# Editing a minibinder against phosphopantetheine adenylyltransferase

The target was bacterial phosphopantetheine adenylyltransferase: MKVVYPGMFDPPTYGHLDIIKRAIELFGEVLIFVAENSMKNPLFSAQERIDMLKEITRDIKGVSVSSFSGLLVDEIQKRGIKIVVRGLRAISDFEFEFQMALTNKKMYPELETVFLMTDESHFYLSSSVVKELAELHRYLECFVPEQVLVKLKEKFNG

The starting minibinder was: MSKPDELMEIFLEYLRKNAKDPKEAYRMFNIVISGGFFGNDKDLKKFKKAFKKFIKELEKEEKQ

Structure prediction before any mutation:
Amino acid sequence: MKVVYPGMFDPPTYGHLDIIKRAIELFGEVLIFVAENSMKNPLFSAQERIDMLKEITRDIKGVSVSSFSGLLVDEIQKRGIKIVVRGLRAISDFEFEFQMALTNKKMYPELETVFLMTDESHFYLSSSVVKELAELHRYLECFVPEQVLVKLKEKFNG
Amino acid sequence: MSKPDELMEIFLEYLRKNAKDPKEAYRMFNIVISGGFFGNDKDLKKFKKAFKKFIKELEKEEKQ
């Protein structure tokens, strides 16, 4: 069953990769759906983020990667996708995420939202932390896959 | 009302009812703008503008 995992992925992290692998285990087919918005001035272009996601998932069967520029619920409805996967890092985020899921379901009644709780070893990982450390020329191998780390170093060193 | 405008109104109403202080309001706002619900800047710019008005009101009330 094909499901969607939406986000910014700027850059992708081991936290994202963990959710992707678990979604493949549960559902068999995952579309990683990169939002093209630039409101938070992404470090990487949408294409760069797509390329990194393809690289880190190349050995995982059932993964596809693309981007979107419209409203998520409209874009997934056009594709006939009925399941959205979300990662949860904190209980305090769950109440708001639940409200957003209900709102999306009101707009697309066949839609179901599945929440996967972030593993304890990854709950402190965020793309924002990764970017802050890279600005200080600190590159932590435990936060991001090697392919992403190379791209981070290229962005700040070259 | 367009779907992006309707979604924005629902999110803002939730913020007004449930955010108790500016810190919580910013956290909820960041979930929306970083969460992959909107793919374009036009929709997010409208949401950000409305949020700024709300946050100013919330900060003013907190000082009283």

All structures and binding outcomes described here were computed by a prediction model, not measured.

1. G35E/G39L added side chains to the binder's second helix and the following loop. The starting design had no reliable pose, so neither glycine had assignable contacts. Predicted affinity decreased, and the start remained the baseline. The variant could not be placed reliably either, leaving no structural explanation.

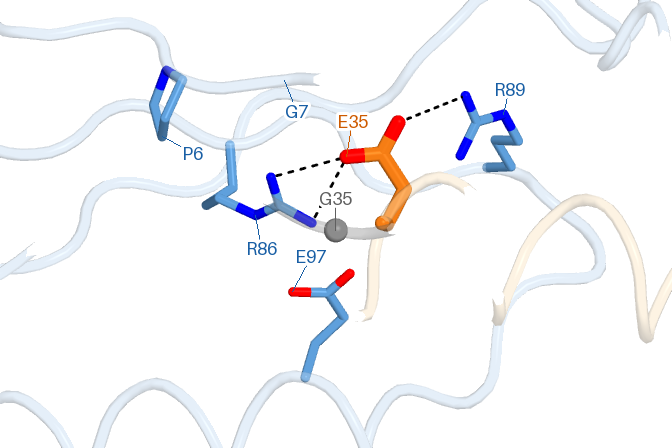
G35E near target Pro6, Gly7, Arg86, Arg89 and Glu97, with the old residue gray, the new one orange and target residues blue. Throughout, dashed lines are the polar contacts of just the one model drawn; the discussion ignores those that don't recur across predictions.

2. R27K/G36I changed an arginine in helix 2 and a loop glycine, again without known partners. The pair was inferior by the score and was dropped. The pose stayed too uncertain to suggest why.

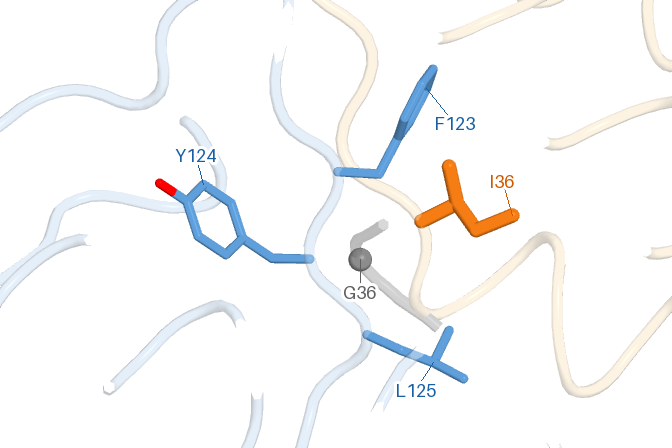
G36I near target Phe123, Tyr124 and Leu125, with the old binder laid onto the new pose.

3. P4A/Y14I/S34D altered two residues in helix 1 and one in helix 2, none with defined contacts. Predicted affinity increased greatly, and this became the baseline. A credible pose emerged: binder Ala4 lay against target Leu71, Ile14 met target Phe96 and Gln99, and Asp34 formed a main-chain hydrogen bond with target Met8. Removing proline may have steadied the helix, and isoleucine may have suited the Phe96 surface, but no edit could be credited alone.

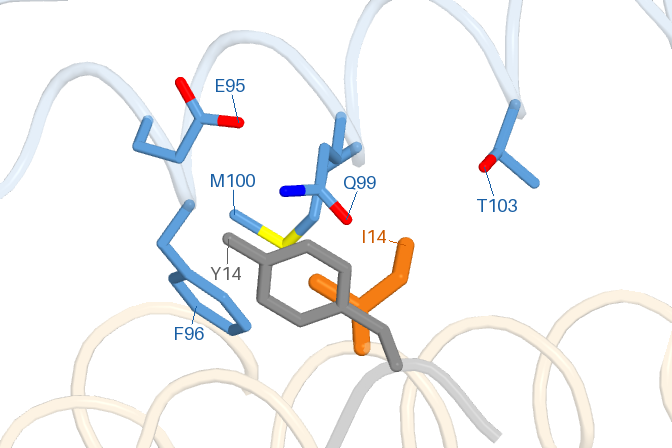
Y14I with target Glu95, Phe96, Gln99, Met100 and Thr103.

4. K3R replaced a helix 1 lysine that formed a salt bridge with target Asp74 and touched target Leu71 and Met107. The edit was predicted to strengthen binding and was kept. Arg3 left Leu71 but retained the salt bridge and Met107 contact, adding a hydrogen bond to the Met107 backbone. Its broad guanidinium group probably served both partners better than lysine's amine could.

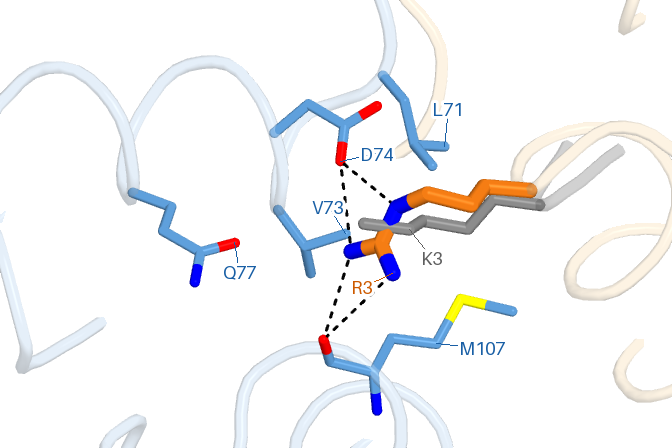
K3R with target Leu71, Asp74 and Met107.

5. L7I/F38Y/D41E spanned helix 1, the loop and helix 3. Binder Leu7 had touched target Leu71, Thr103 and Met107; Phe38 had contacted target Asn37 and Leu71; and Asp41 had hydrogen-bonded to target Ser38 and Met39. The combination was predicted to weaken binding and was discarded. Tyr38 preserved its contacts, but Ile7 lost Thr103, and Glu41 kept only a bond to Ser38. Those losses may have mattered, although the edits were not separated.

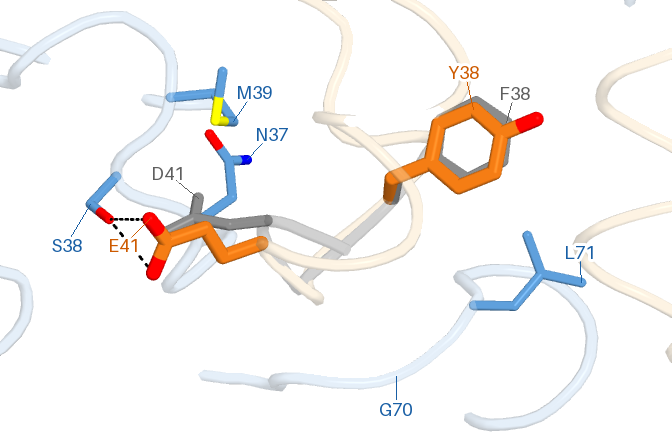
F38Y/D41E with target Asn37, Ser38, Met39 and Leu71.

6. F37M changed a loop phenylalanine that rested against target Arg86, Met100 and Asn104 and shared a backbone hydrogen bond with target Leu72. Predicted affinity decreased, so Phe37 stayed. Methionine kept that bond and touched Leu72 and Arg86, but lost Met100 and Asn104, while binder Gly35 lost its bond to Arg86. A flexible chain apparently filled this site less well than a flat ring.

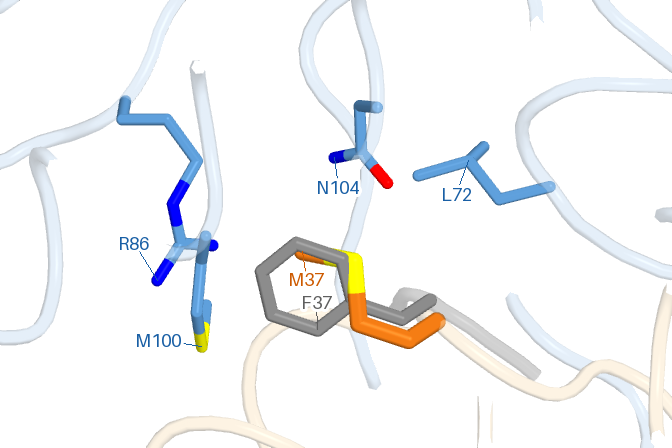
F37M with target Leu72, Arg86, Met100 and Asn104.

7. N18L replaced a helix 1 asparagine that hydrogen-bonded to target Gln99. The variant was superior by the score and became the baseline. Leu18 gave up that bond and settled against target Glu95 and Phe96. Covering more of the aromatic ring was probably worth more than a polar interaction that water could also supply.

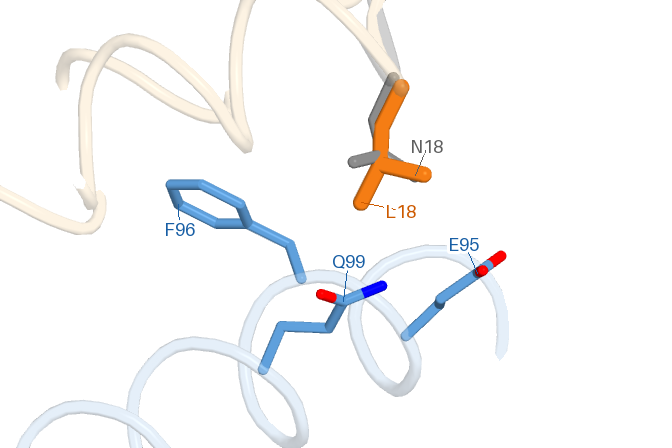
N18L with target Glu95, Phe96 and Gln99.

8. E6Q/L7D shifted a negative charge along helix 1, where Glu6 had touched target Met107, and Leu7 had touched target Leu71, Thr103 and Met107. Predicted affinity was essentially unchanged, and the baseline stood. Gln6 had no persistent partner, while Asp7 still reached Leu71 and Met107. This patch seemed tolerant, though the edits could have offset each other.

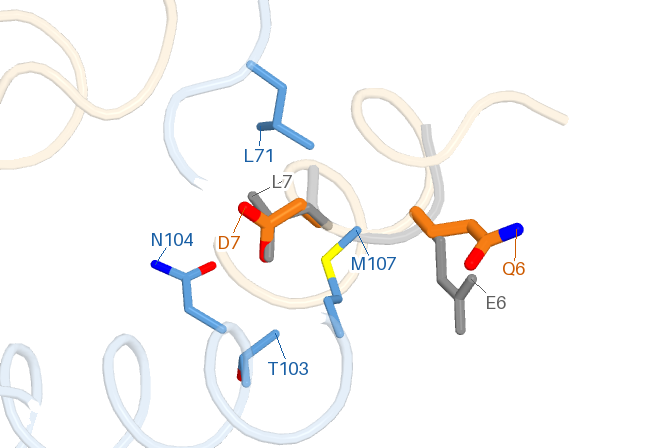
E6Q/L7D with target Leu71, Thr103, Asn104 and Met107.

9. F11Y added a hydroxyl to a helix 1 ring lying against target Met100 and Thr103. It was predicted to boost binding and was carried forward. Tyr11 kept both contacts and hydrogen-bonded to target Asn104. The likely benefit was engaging a polar amide without sacrificing the ring's packing.

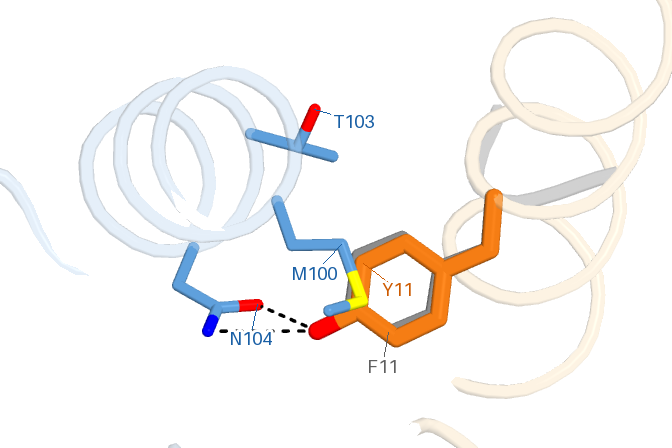
F11Y with target Met100, Thr103 and Asn104.

10. F37M was tried on the updated baseline, where binder Phe37 touched target Arg86 and Met100 and bonded to the target's Leu72 backbone. The edit was predicted to diminish binding and was not kept. Met37 traded packing against Met100 for Leu72, and binder Gly35 again lost its bond to Arg86. The ring may have helped shape the loop as well as reaching Met100.

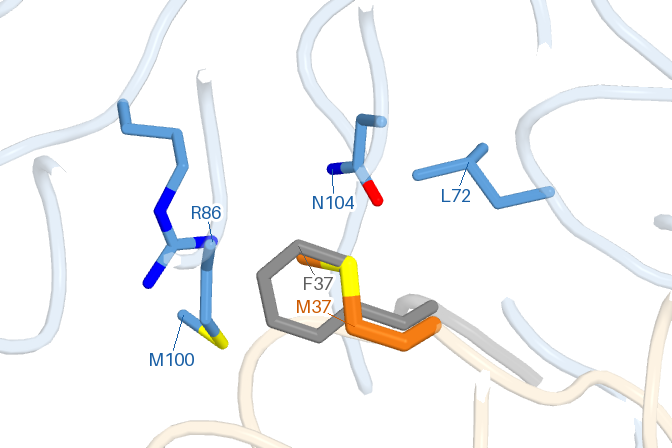
F37M among target Leu72, Arg86, Met100 and Asn104.

11. L12A/D41E shortened a helix 1 leucine with no lasting target contact and lengthened the helix 3 aspartate that bonded to target Ser38 and Met39. Predicted affinity increased, and both edits entered the baseline. Glu41 instead made a main-chain hydrogen bond with target Asn37. The backbone of binder Ile33 gained a bond to Ser38, while binder Asn30 and Ile33 released target Lys40, suggesting a modest reseating. D41E had also been in the inferior combination of step 5, so neither edit could claim the gain alone.

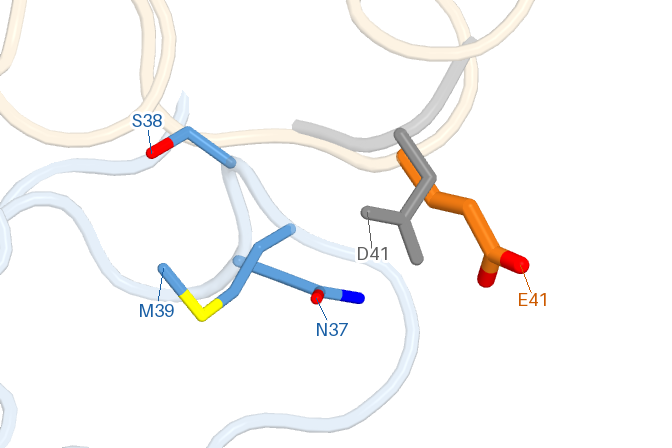
D41E with target Asn37, Ser38 and Met39.

12. I33V trimmed a helix 2 residue that touched target Met39 and bonded through its backbone to target Ser38. This was inferior by the score, and Ile33 remained. Val33 kept Met39 but lost the hydrogen bond, and binder Phe38 also parted from Ser38. The smaller side chain may have let the local backbone shift.

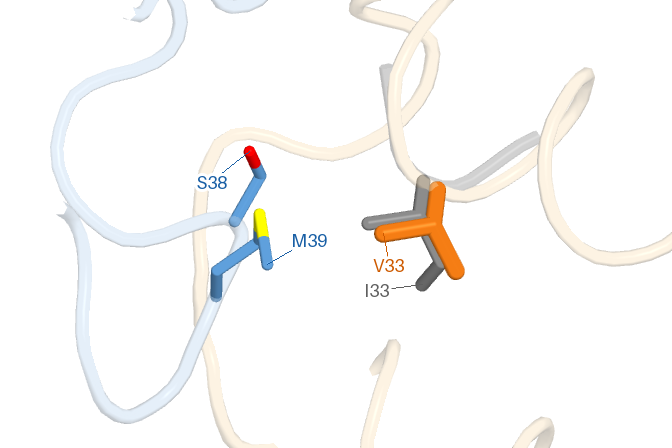
I33V with target Ser38 and Met39.

13. M28F put a ring in place of a helix 2 methionine that leaned on target Phe96. Predicted affinity decreased sharply, and the edit was rejected. Phe28 reached both Phe96 and target Met100, but binder Tyr11 lost target Thr103 and its bond to Asn104, and binder Leu7 lost target Leu71. The rigid bulk probably displaced helix 1, costing more than the added contacts returned.

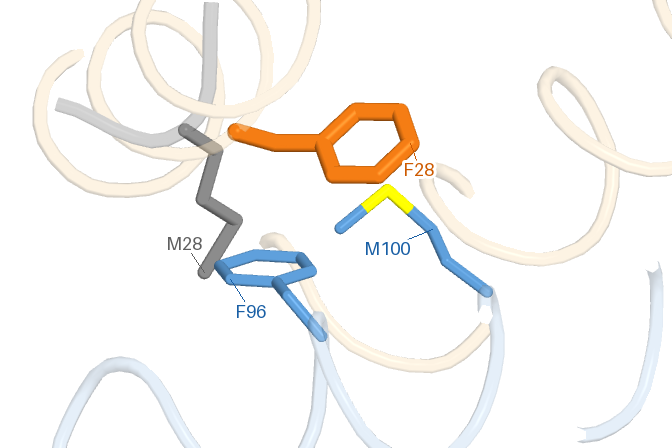
M28F with target Phe96 and Met100.

14. F37M was made with Ala12 and Glu41 now in the binder, and with Phe37 still engaging target Leu72, Arg86 and Met100. It was predicted to weaken binding greatly, leaving the baseline unchanged. Met37 again missed Met100, and binder Ile14 lost that residue too. Poorer coverage of Met100 was a plausible cause, though the contacts did not clearly explain the larger penalty.

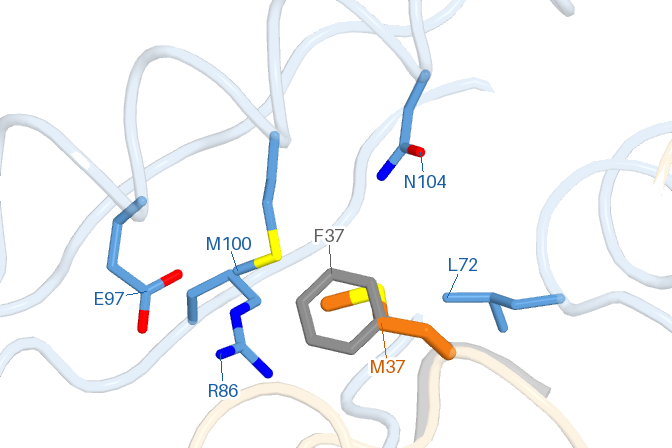
F37M with target Leu72, Arg86, Glu97, Met100 and Asn104.

15. D21T changed an aspartate in the loop between helices 1 and 2 that had no stable target partner. The variant was inferior by the score and was set aside. Thr21 found no partner either, so direct contacts did not explain the result. Binder Ala4, Ile14 and Phe38 lost contacts farther away, perhaps because the loop influenced how the helices sat.

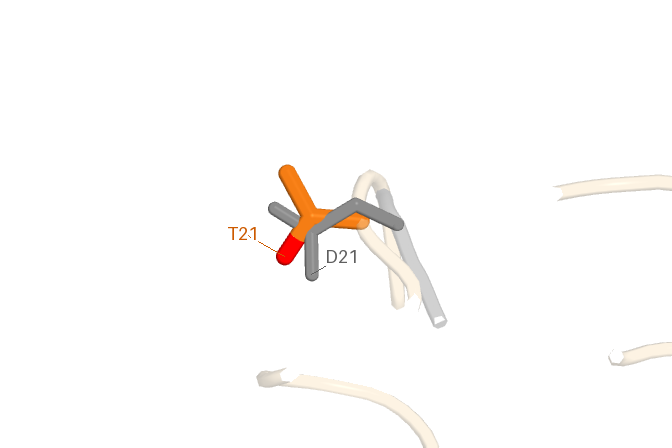
D21T, with no target residue close enough to be drawn.

16. I33L moved the side-chain branch of the binder isoleucine that touched target Met39 and bonded to target Ser38. Predicted affinity stayed about level, and the baseline was retained. Leu33 lost Met39 but kept the backbone hydrogen bond, the reverse of valine in step 12. Together, these steps suggested that the Ser38 bond mattered more than the Met39 contact.

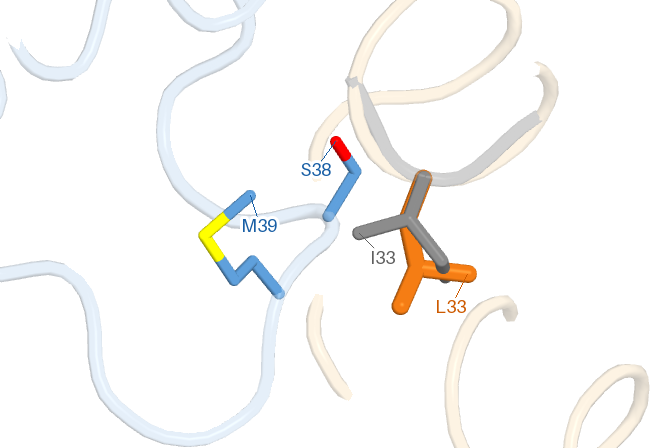
I33L with target Ser38 and Met39.

The best design came from step 11 and carried K3R/P4A/F11Y/L12A/Y14I/N18L/S34D/D41E. It was far superior to the start by the score, with a confidently predicted interface.

Its sequence was: MSRADELMEIYAEILRKLAKDPKEAYRMFNIVIDGGFFGNEKDLKKFKKAFKKFIKELEKEEKQ

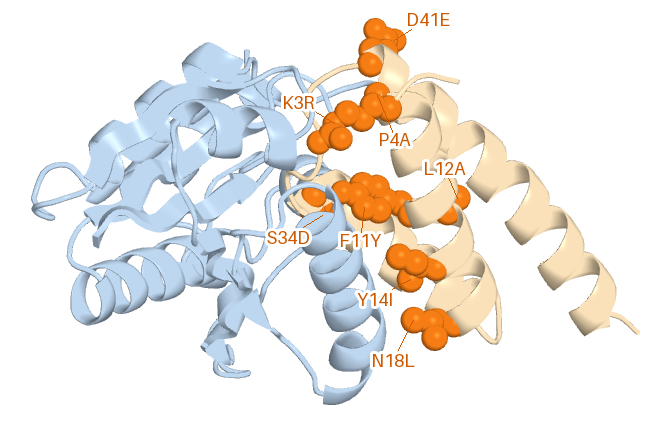
The final complex, with the target pale blue, the binder pale orange and side chains that differ from the start as orange spheres.

The predictions favored a binder that covered target Phe96 and Met100 with well-fitted nonpolar side chains: aliphatic Ile14, Leu18, Ile31 and Val32, flexible Met28, and aromatic Tyr11 and Phe37. Polar groups were favored where they added a bond while preserving a key contact, as with binder Tyr11 reaching target Asn104, and binder Arg3 linking target Asp74 to the Met107 backbone. Binder Arg27 also paired with target Asp93.

Much of the remaining modelled interface ran through the binder's backbone. Positions 33 to 35, 37 and 39 to 41 hydrogen-bonded to target Met8, Asn37, Ser38, Ser69, Gly70, Leu72 and Arg86, with either isoleucine or leucine acceptable at binder position 33. The predictions argued against methionine at binder position 37, phenylalanine at 28, valine at 33 and, even away from the interface, threonine at 21.